Student: The target is a 4Fe-4S ferredoxin-type domain-containing protein from Bacillota.

Target sequence: MAYKITDKCNGCDDCAQLCPVRAISGEMKEQHEIDPNRCIDCGACSHICEYESILDNEGKACKFIPKEQWKKPVVDTTVCDGCGICEEDCPAYCIDIIPNEKNPIHNVSFLARPEDCHGCGVCERHCPIDAITMK

Starting minibinder: PNELKNLLRRKFASRLETDRDIRIFEFLLRNVEILMREEESLNVEAIERIRNILKGFRVFPVFFDVIDEAFDEYIEMLRQ

Here is the predicted structure of the unmutated complex.
């Protein structure tokens, strides 16, 4: 079951701009809608919603979370191979692949622009070797 | 065209089931190309060095059965 927007929504569009899979649509100042077929249950939309108008995939009301409290990716550089999937899939373009200072054979993932991170966890979800943890 | 990369493409053909598999395979091919360019000659010893470096990656182990098949076939071709 996907996240769902309720009639508390004021139509500010913040969640639609944030959604990593562009599952959210709606007119400005009108109730928005989440496409249940595109939603990946990441919860980013619920964190930015100051009107707390979103239910999670279990139907429970979600709480607003101030941006400074959003989780960010932490990369285990001893595991990461530098494959680039996280960089390619990041909706905020806040992850770079950079040289590993300790091992020049492997590049590593690096959160280069933490202030741009949506806290969505797509990078953690898509990492094939679980080198990334949202904390 | 490089025959080792073509062998890898053939061996991987049935293993590329997901978008993730495809992206890992493309990452493999990029590393193989870089490593081959760093060798002065692509003799058996160079190909074995490349294989050993690839074994240091954590994304490739699930595919090492087909990687080893491709490398073994290429080495056999070099020895003929």

The structures and binding effects discussed here are computed predictions, not laboratory measurements.

How would R20E with F57K change the binder's engagement with the target?

Tutor: It is predicted to weaken engagement greatly. The binder's R20, in helix 2, hydrogen-bonds to the backbone of target H126 and rests on P128, while its loop residue F57 lies against target D81 and H106. With both replaced, no reliable bound arrangement emerges, and either change could be responsible.

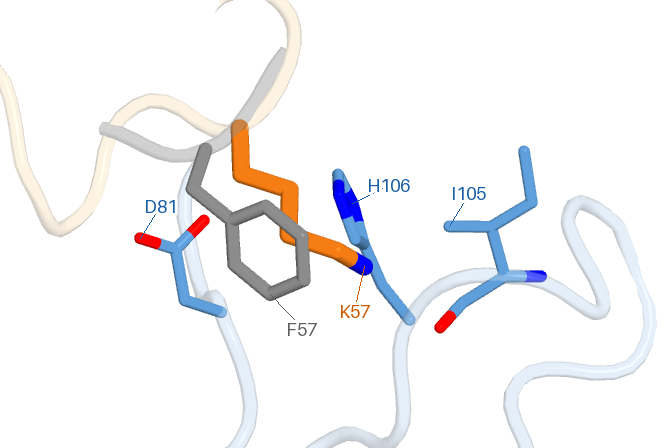
F57K overlaid on the parent's pose near D81, I105 and H106, with the old side chain gray, the new one orange and target residues blue. Throughout, dashed lines are the polar contacts of just the one model drawn; the text goes by what most predictions agree on, which may be fewer bonds.

Student: Estimate whether F57V alone improves, impairs or maintains binding.

Tutor: It likely impairs binding severely, leaving no dependable pose. Valine is hydrophobic too, but probably too short to cover target D81 and H106 as the ring does. The starting design remains the parent sequence.

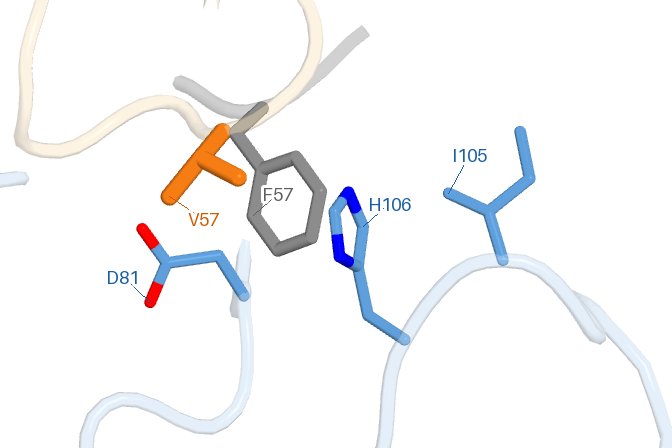
F57V beside target D81, I105 and H106.

Student: Does P61R make this binder stickier?

Tutor: Yes, it is predicted to be stickier. Neither residue at this loop position keeps a steady hold on the target, but nearby binder V59 gains contact with target P128. Removing proline may let the loop settle differently. P61R joins the parent sequence.

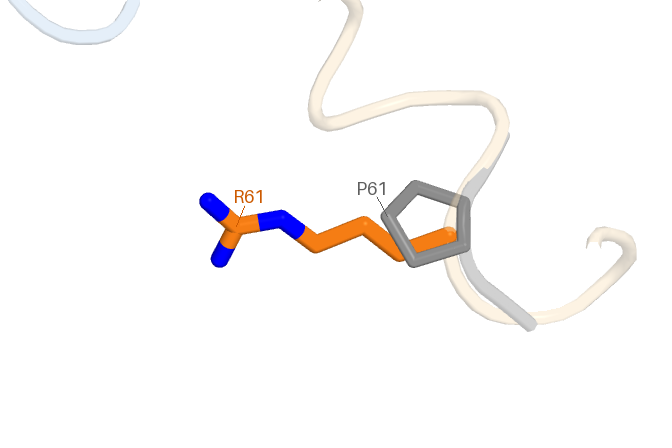
P61R, with no target residue close enough to draw.

Student: Do G56E and R58I together give a gain in affinity?

Tutor: Yes, predicted affinity improves. In binder helix 3, E56 leans on target I105, replacing glycine's backbone hydrogen bond to H106. In the loop, I58 keeps arginine's packing on target V79 and I129 and its backbone bond to D81. Isoleucine plausibly suits those hydrophobic neighbors, though neither change can be credited alone. Both are carried forward.

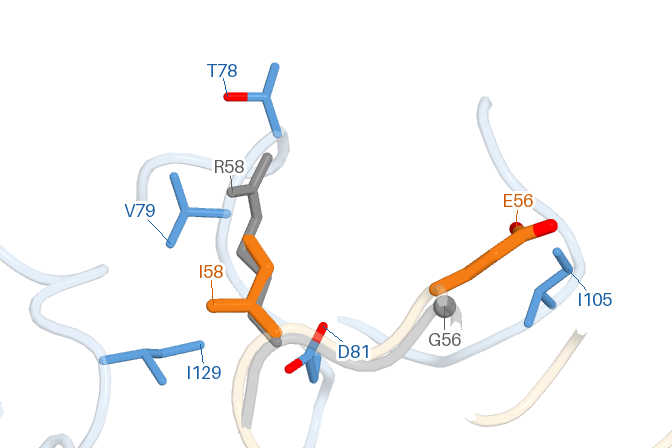
G56E and R58I among target T78, V79, D81, I105 and I129.

Student: Tell me if R23V with I58V compromises binding.

Tutor: Yes, predicted binding is badly compromised, with no convincing placement. The binder's R23, in helix 2, lies on target I85 and forms salt bridges with E88 and D89, which valine cannot do. I58V also trims the side chain facing target V79 and I129.

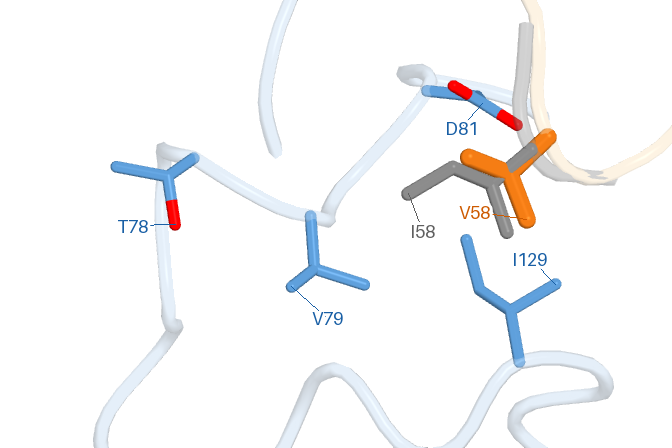
I58V near target T78, V79, D81 and I129.

Student: Is the variant with R20F and F57W worth synthesizing for tighter binding?

Tutor: No, it is expected to bind worse. F20 sits against target I85 and H126, where arginine sat on P128. W57 keeps target D81 and H106 but loses I105, which F57 reaches in the current parent sequence. Either shift could account for the decline.

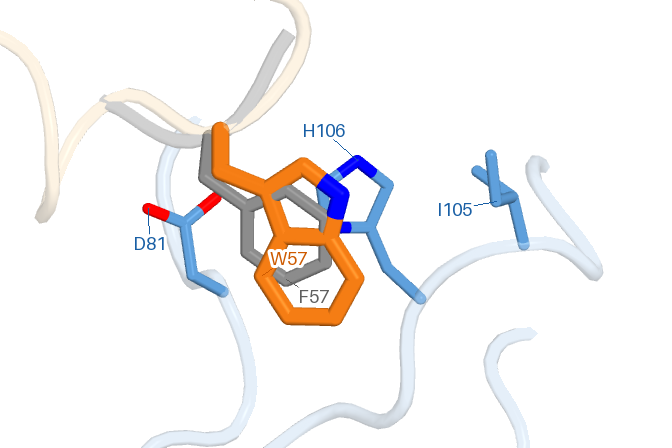
F57W beside target D81, I105 and H106.

Student: How would R23L with F27S change engagement?

Tutor: Modelled engagement weakens sharply, and the binder finds no clear position. Leucine cannot pair with the target's E88 and D89. Serine removes the helix 2 ring that covers target D81, G82 and C83, so two neighboring anchors probably go at once.

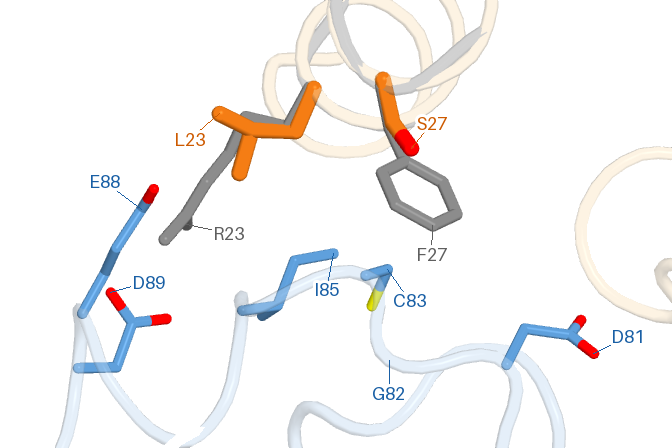
R23L and F27S overlaid on the parent's pose near target D81, G82, C83, I85, E88 and D89.

Student: Would I53V with E56D improve, impair or maintain binding?

Tutor: It likely maintains binding. In helix 3, both I53 and V53 only graze target I105. The shorter D56 gives up packing on I105 and just brushes it, along with D81 and H106. These edge positions seem tolerant of modest shortening, but the parent sequence stays.

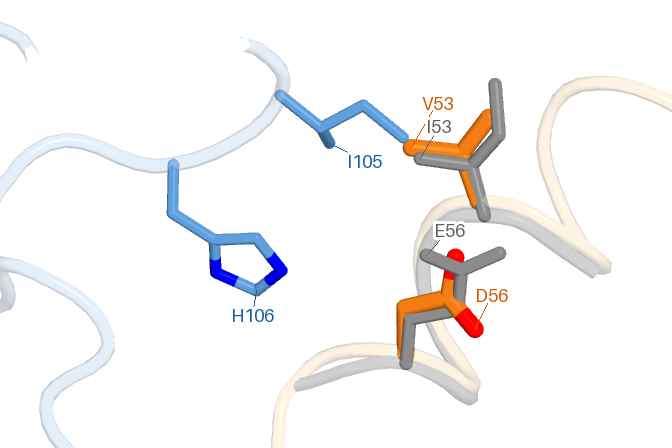
I53V and E56D near target I105 and H106.

Student: Does R23Y make the binder stickier?

Tutor: No, it is predicted to be far less sticky. Tyrosine hydrogen-bonds to the backbone of target C83 and G84 and lies against G84, I85 and E88, but the salt bridges to E88 and D89 are gone. The new contacts apparently cannot replace a positive charge beside those acids.

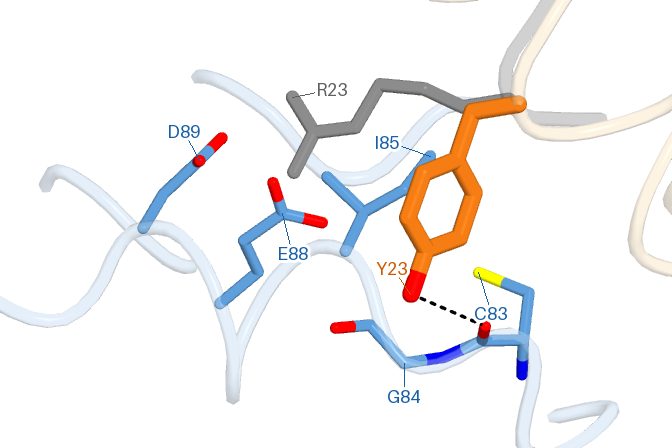
R23Y among target C83, G84, I85, E88 and D89.

Student: Is F27Y a gain-of-affinity substitution?

Tutor: No, it reduces predicted affinity. Tyrosine hydrogen-bonds to the backbone of target D81 and G82 and stays on G82 and C83, but no longer packs against D81. Accommodating the hydroxyl may cost more in fit and lost water contacts than the bonds repay.

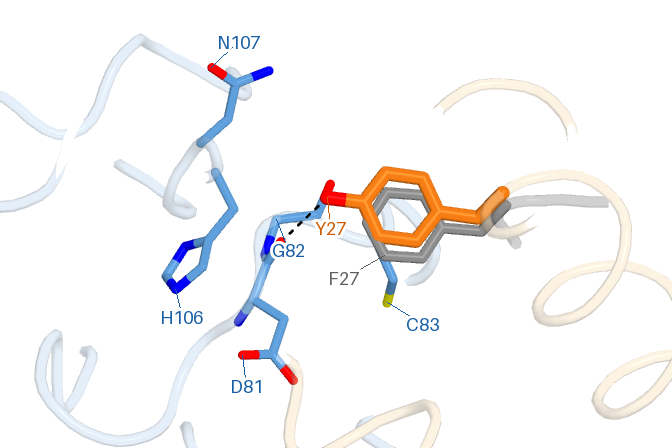
F27Y near target D81, G82, C83, H106 and N107.

Student: Tell me if I24V compromises binding.

Tutor: No, predicted binding is about the same. At this helix 2 position, valine rests on target P128 as isoleucine does, and binder R20 picks up a hydrogen bond to the backbone of target C127. A slightly smaller hydrophobic group seems sufficient, though the parent sequence keeps I24.

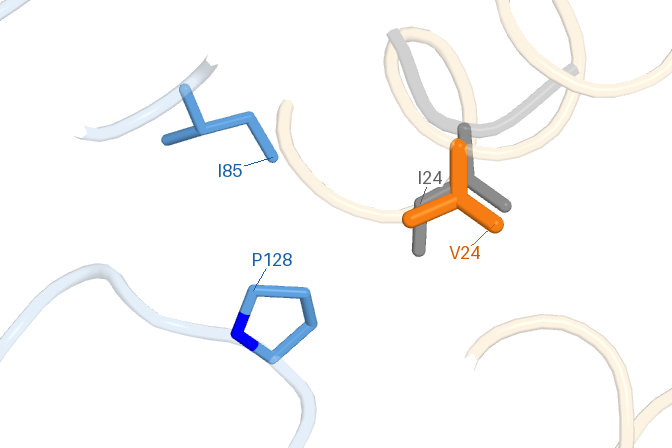
I24V beside target I85 and P128.

Student: Is I58V with V59Y worth making for tighter binding?

Tutor: No, it probably binds much worse, as no trustworthy complex is predicted. Binder V59 fits against target D81, P128 and I129 and, like I58, bonds to D81 through its backbone. Tyrosine may crowd that spot, but the shortening at 58 could also contribute.

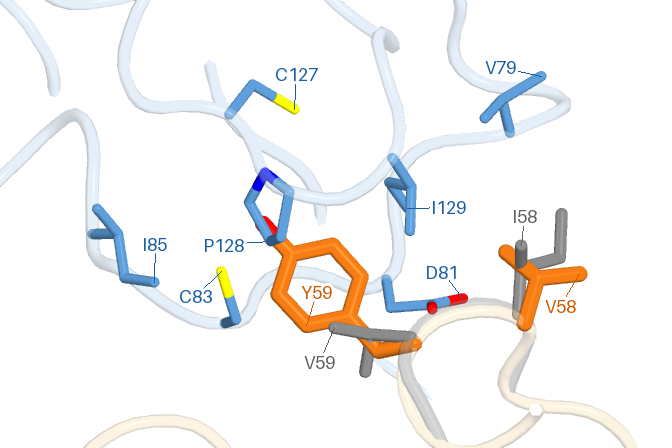
I58V and V59Y overlaid on the parent's pose near target V79, D81, P128 and I129.

Student: How would R20P change engagement?

Tutor: It should weaken engagement drastically; the prediction settles on no firm pose. Proline removes the long side chain lying on target P128. It also lacks a backbone amide hydrogen and may distort helix 2, which carries several other contacts.

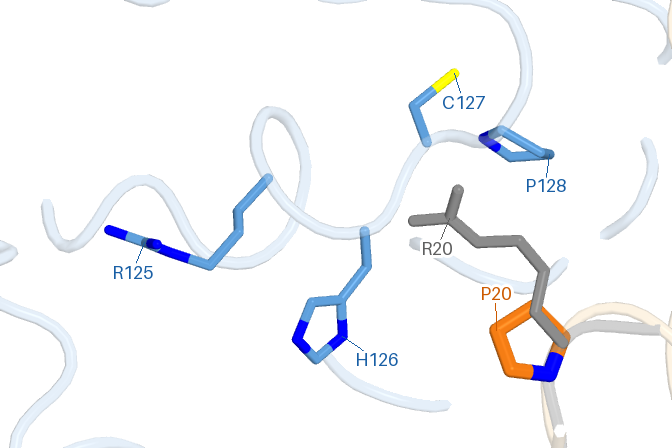
R20P overlaid on the parent's pose near target R125, H126, C127 and P128.

Student: What is your estimate for F27I with I58H?

Tutor: They likely impair binding heavily, leaving the binder's placement uncertain. Branched isoleucine may not lie over target G82 and C83 like a flat ring, and histidine brings polarity to target V79 and I129. Their separate effects are unresolved.

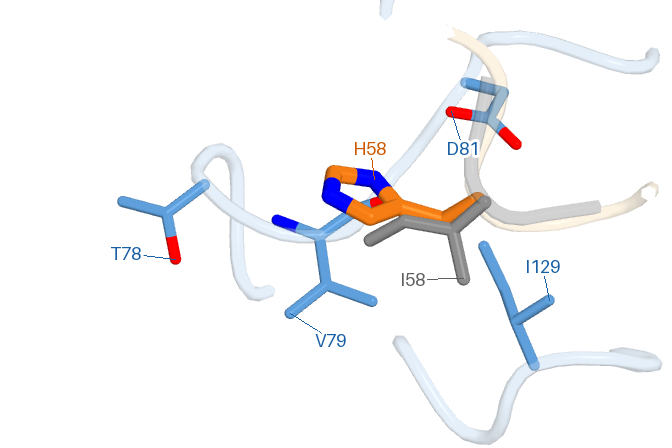
I58H near target T78, V79, D81 and I129.

Student: Do R23F and F27L make the binder stickier?

Tutor: No, much less sticky by prediction, with no well-defined complex. Both new residues are hydrophobic, yet F23 offers no charge to target E88 and D89, and L27 has no ring for D81, G82 and C83. Hydrophobicity alone seems insufficient along this helix.

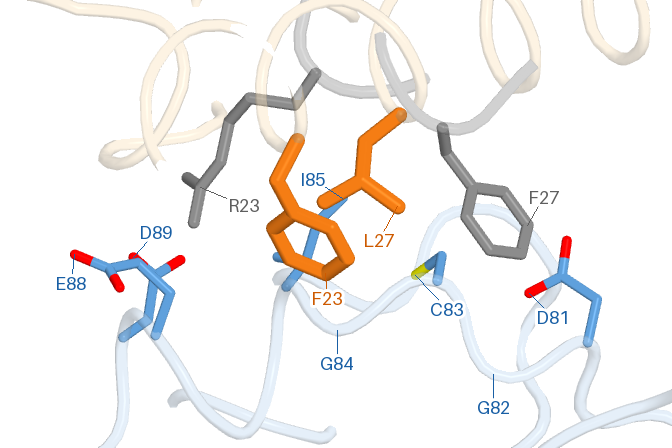
R23F and F27L near target D81, G82, C83, I85, E88 and D89.

Student: Does R23Q with F57L bring a gain in affinity?

Tutor: No, expected affinity drops steeply and no credible pose remains. Glutamine can hydrogen-bond but cannot form salt bridges with target E88 and D89. Leucine, like valine earlier, may cover target D81, I105 and H106 less well than phenylalanine.

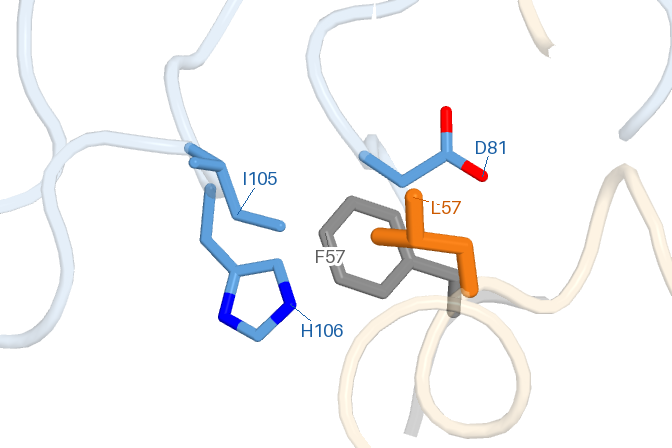
F57L beside target D81, I105 and H106.

Student: Tell me if I58Y with V59Y compromises binding.

Tutor: Yes, severely in the prediction, which yields no secure placement. Two bulky rings replace compact side chains facing target V79, P128 and I129. They could push the binder's loop away and break its backbone bonds to target D81.

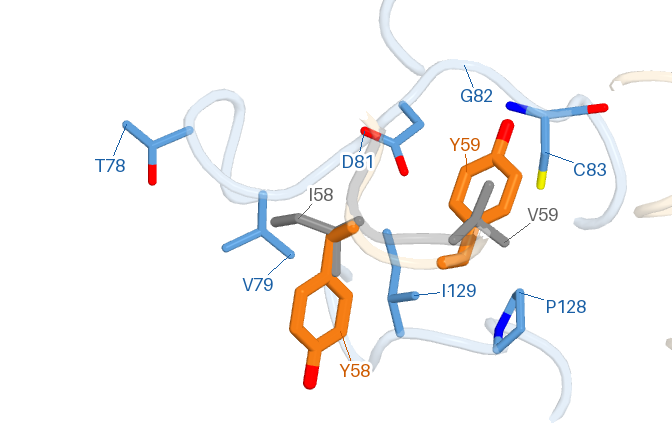
I58Y and V59Y overlaid on the parent's pose near target V79, D81, P128 and I129.

Student: Is F27N with F57R worth synthesizing?

Tutor: No, it is expected to bind far worse, without a reliable pose. Polar side chains replace both binder rings that flank target D81. Arginine might seem a good partner for that acid, but any attraction apparently fails to offset the lost packing.

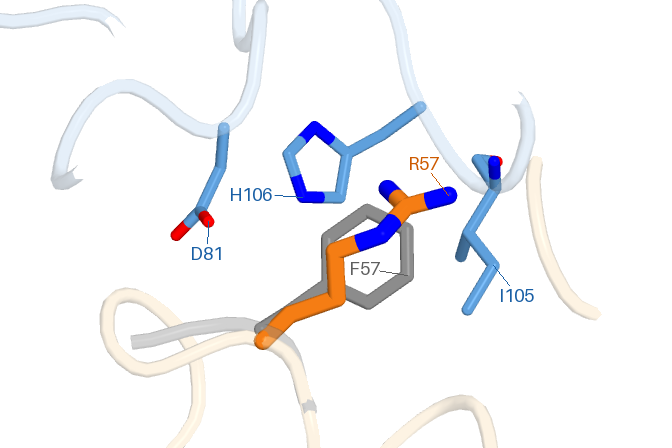
F57R overlaid on the parent's pose near target D81, I105 and H106.

Student: How would R23H with R30E change engagement?

Tutor: It weakens predicted engagement. H23 stays on target I85 and hydrogen-bonds to E88 and the C83 backbone, but loses both salt bridges. Further along helix 2, R30 only skims target C83, and E30 makes no lasting contact. Losing positive charge near an acidic surface is a plausible cause, though the two changes are not separated.

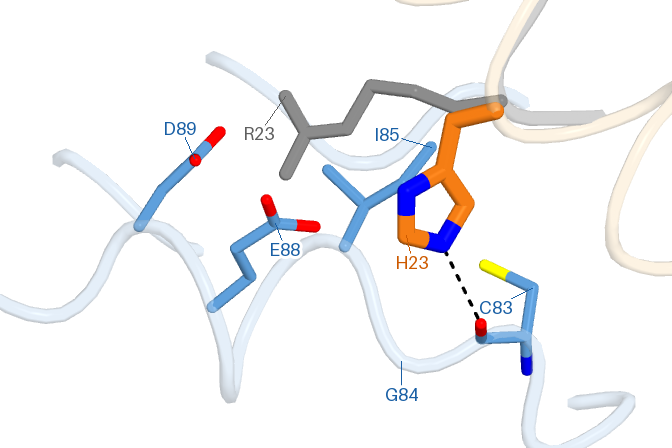
R23H among target C83, G84, I85, E88 and D89.

Student: Which design comes out best overall?

Tutor: The parent sequence carrying G56E, R58I and P61R. It is predicted to bind far better than the starting design, with a confidently modelled interface.

Final sequence: PNELKNLLRRKFASRLETDRDIRIFEFLLRNVEILMREEESLNVEAIERIRNILKEFIVFRVFFDVIDEAFDEYIEMLRQ

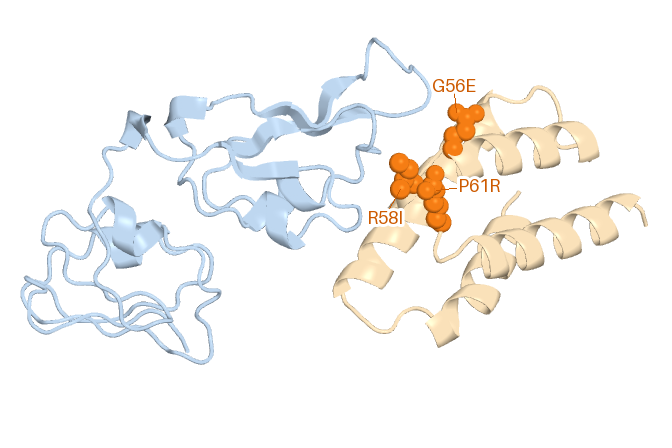
The final complex, with the target pale blue, the binder pale orange and side chains that differ from the start as orange spheres.

Student: What does this target want from a binder?

Tutor: On binder helix 2, the predictions favor arginine at 23 to pair with target E88 and D89, and phenylalanine at 27 over D81, G82 and C83. Target P128 is best met by arginine at 20 and isoleucine or valine at 24.

In the binder's loop, they favor phenylalanine at 57 against target D81, I105 and H106, followed by compact, branched isoleucine and valine at 58 and 59. These two cover target V79, P128 and I129 while their backbone bonds to D81. Arginine does better than proline at 61, apparently indirectly, and either acid serves at 56.

The predictions argue against proline at 20, losing the charge at 23, adding a hydroxyl at 27 and shrinking 57. Bulky rings at 58 and 59 also look unfavorable, although that evidence comes only from paired changes.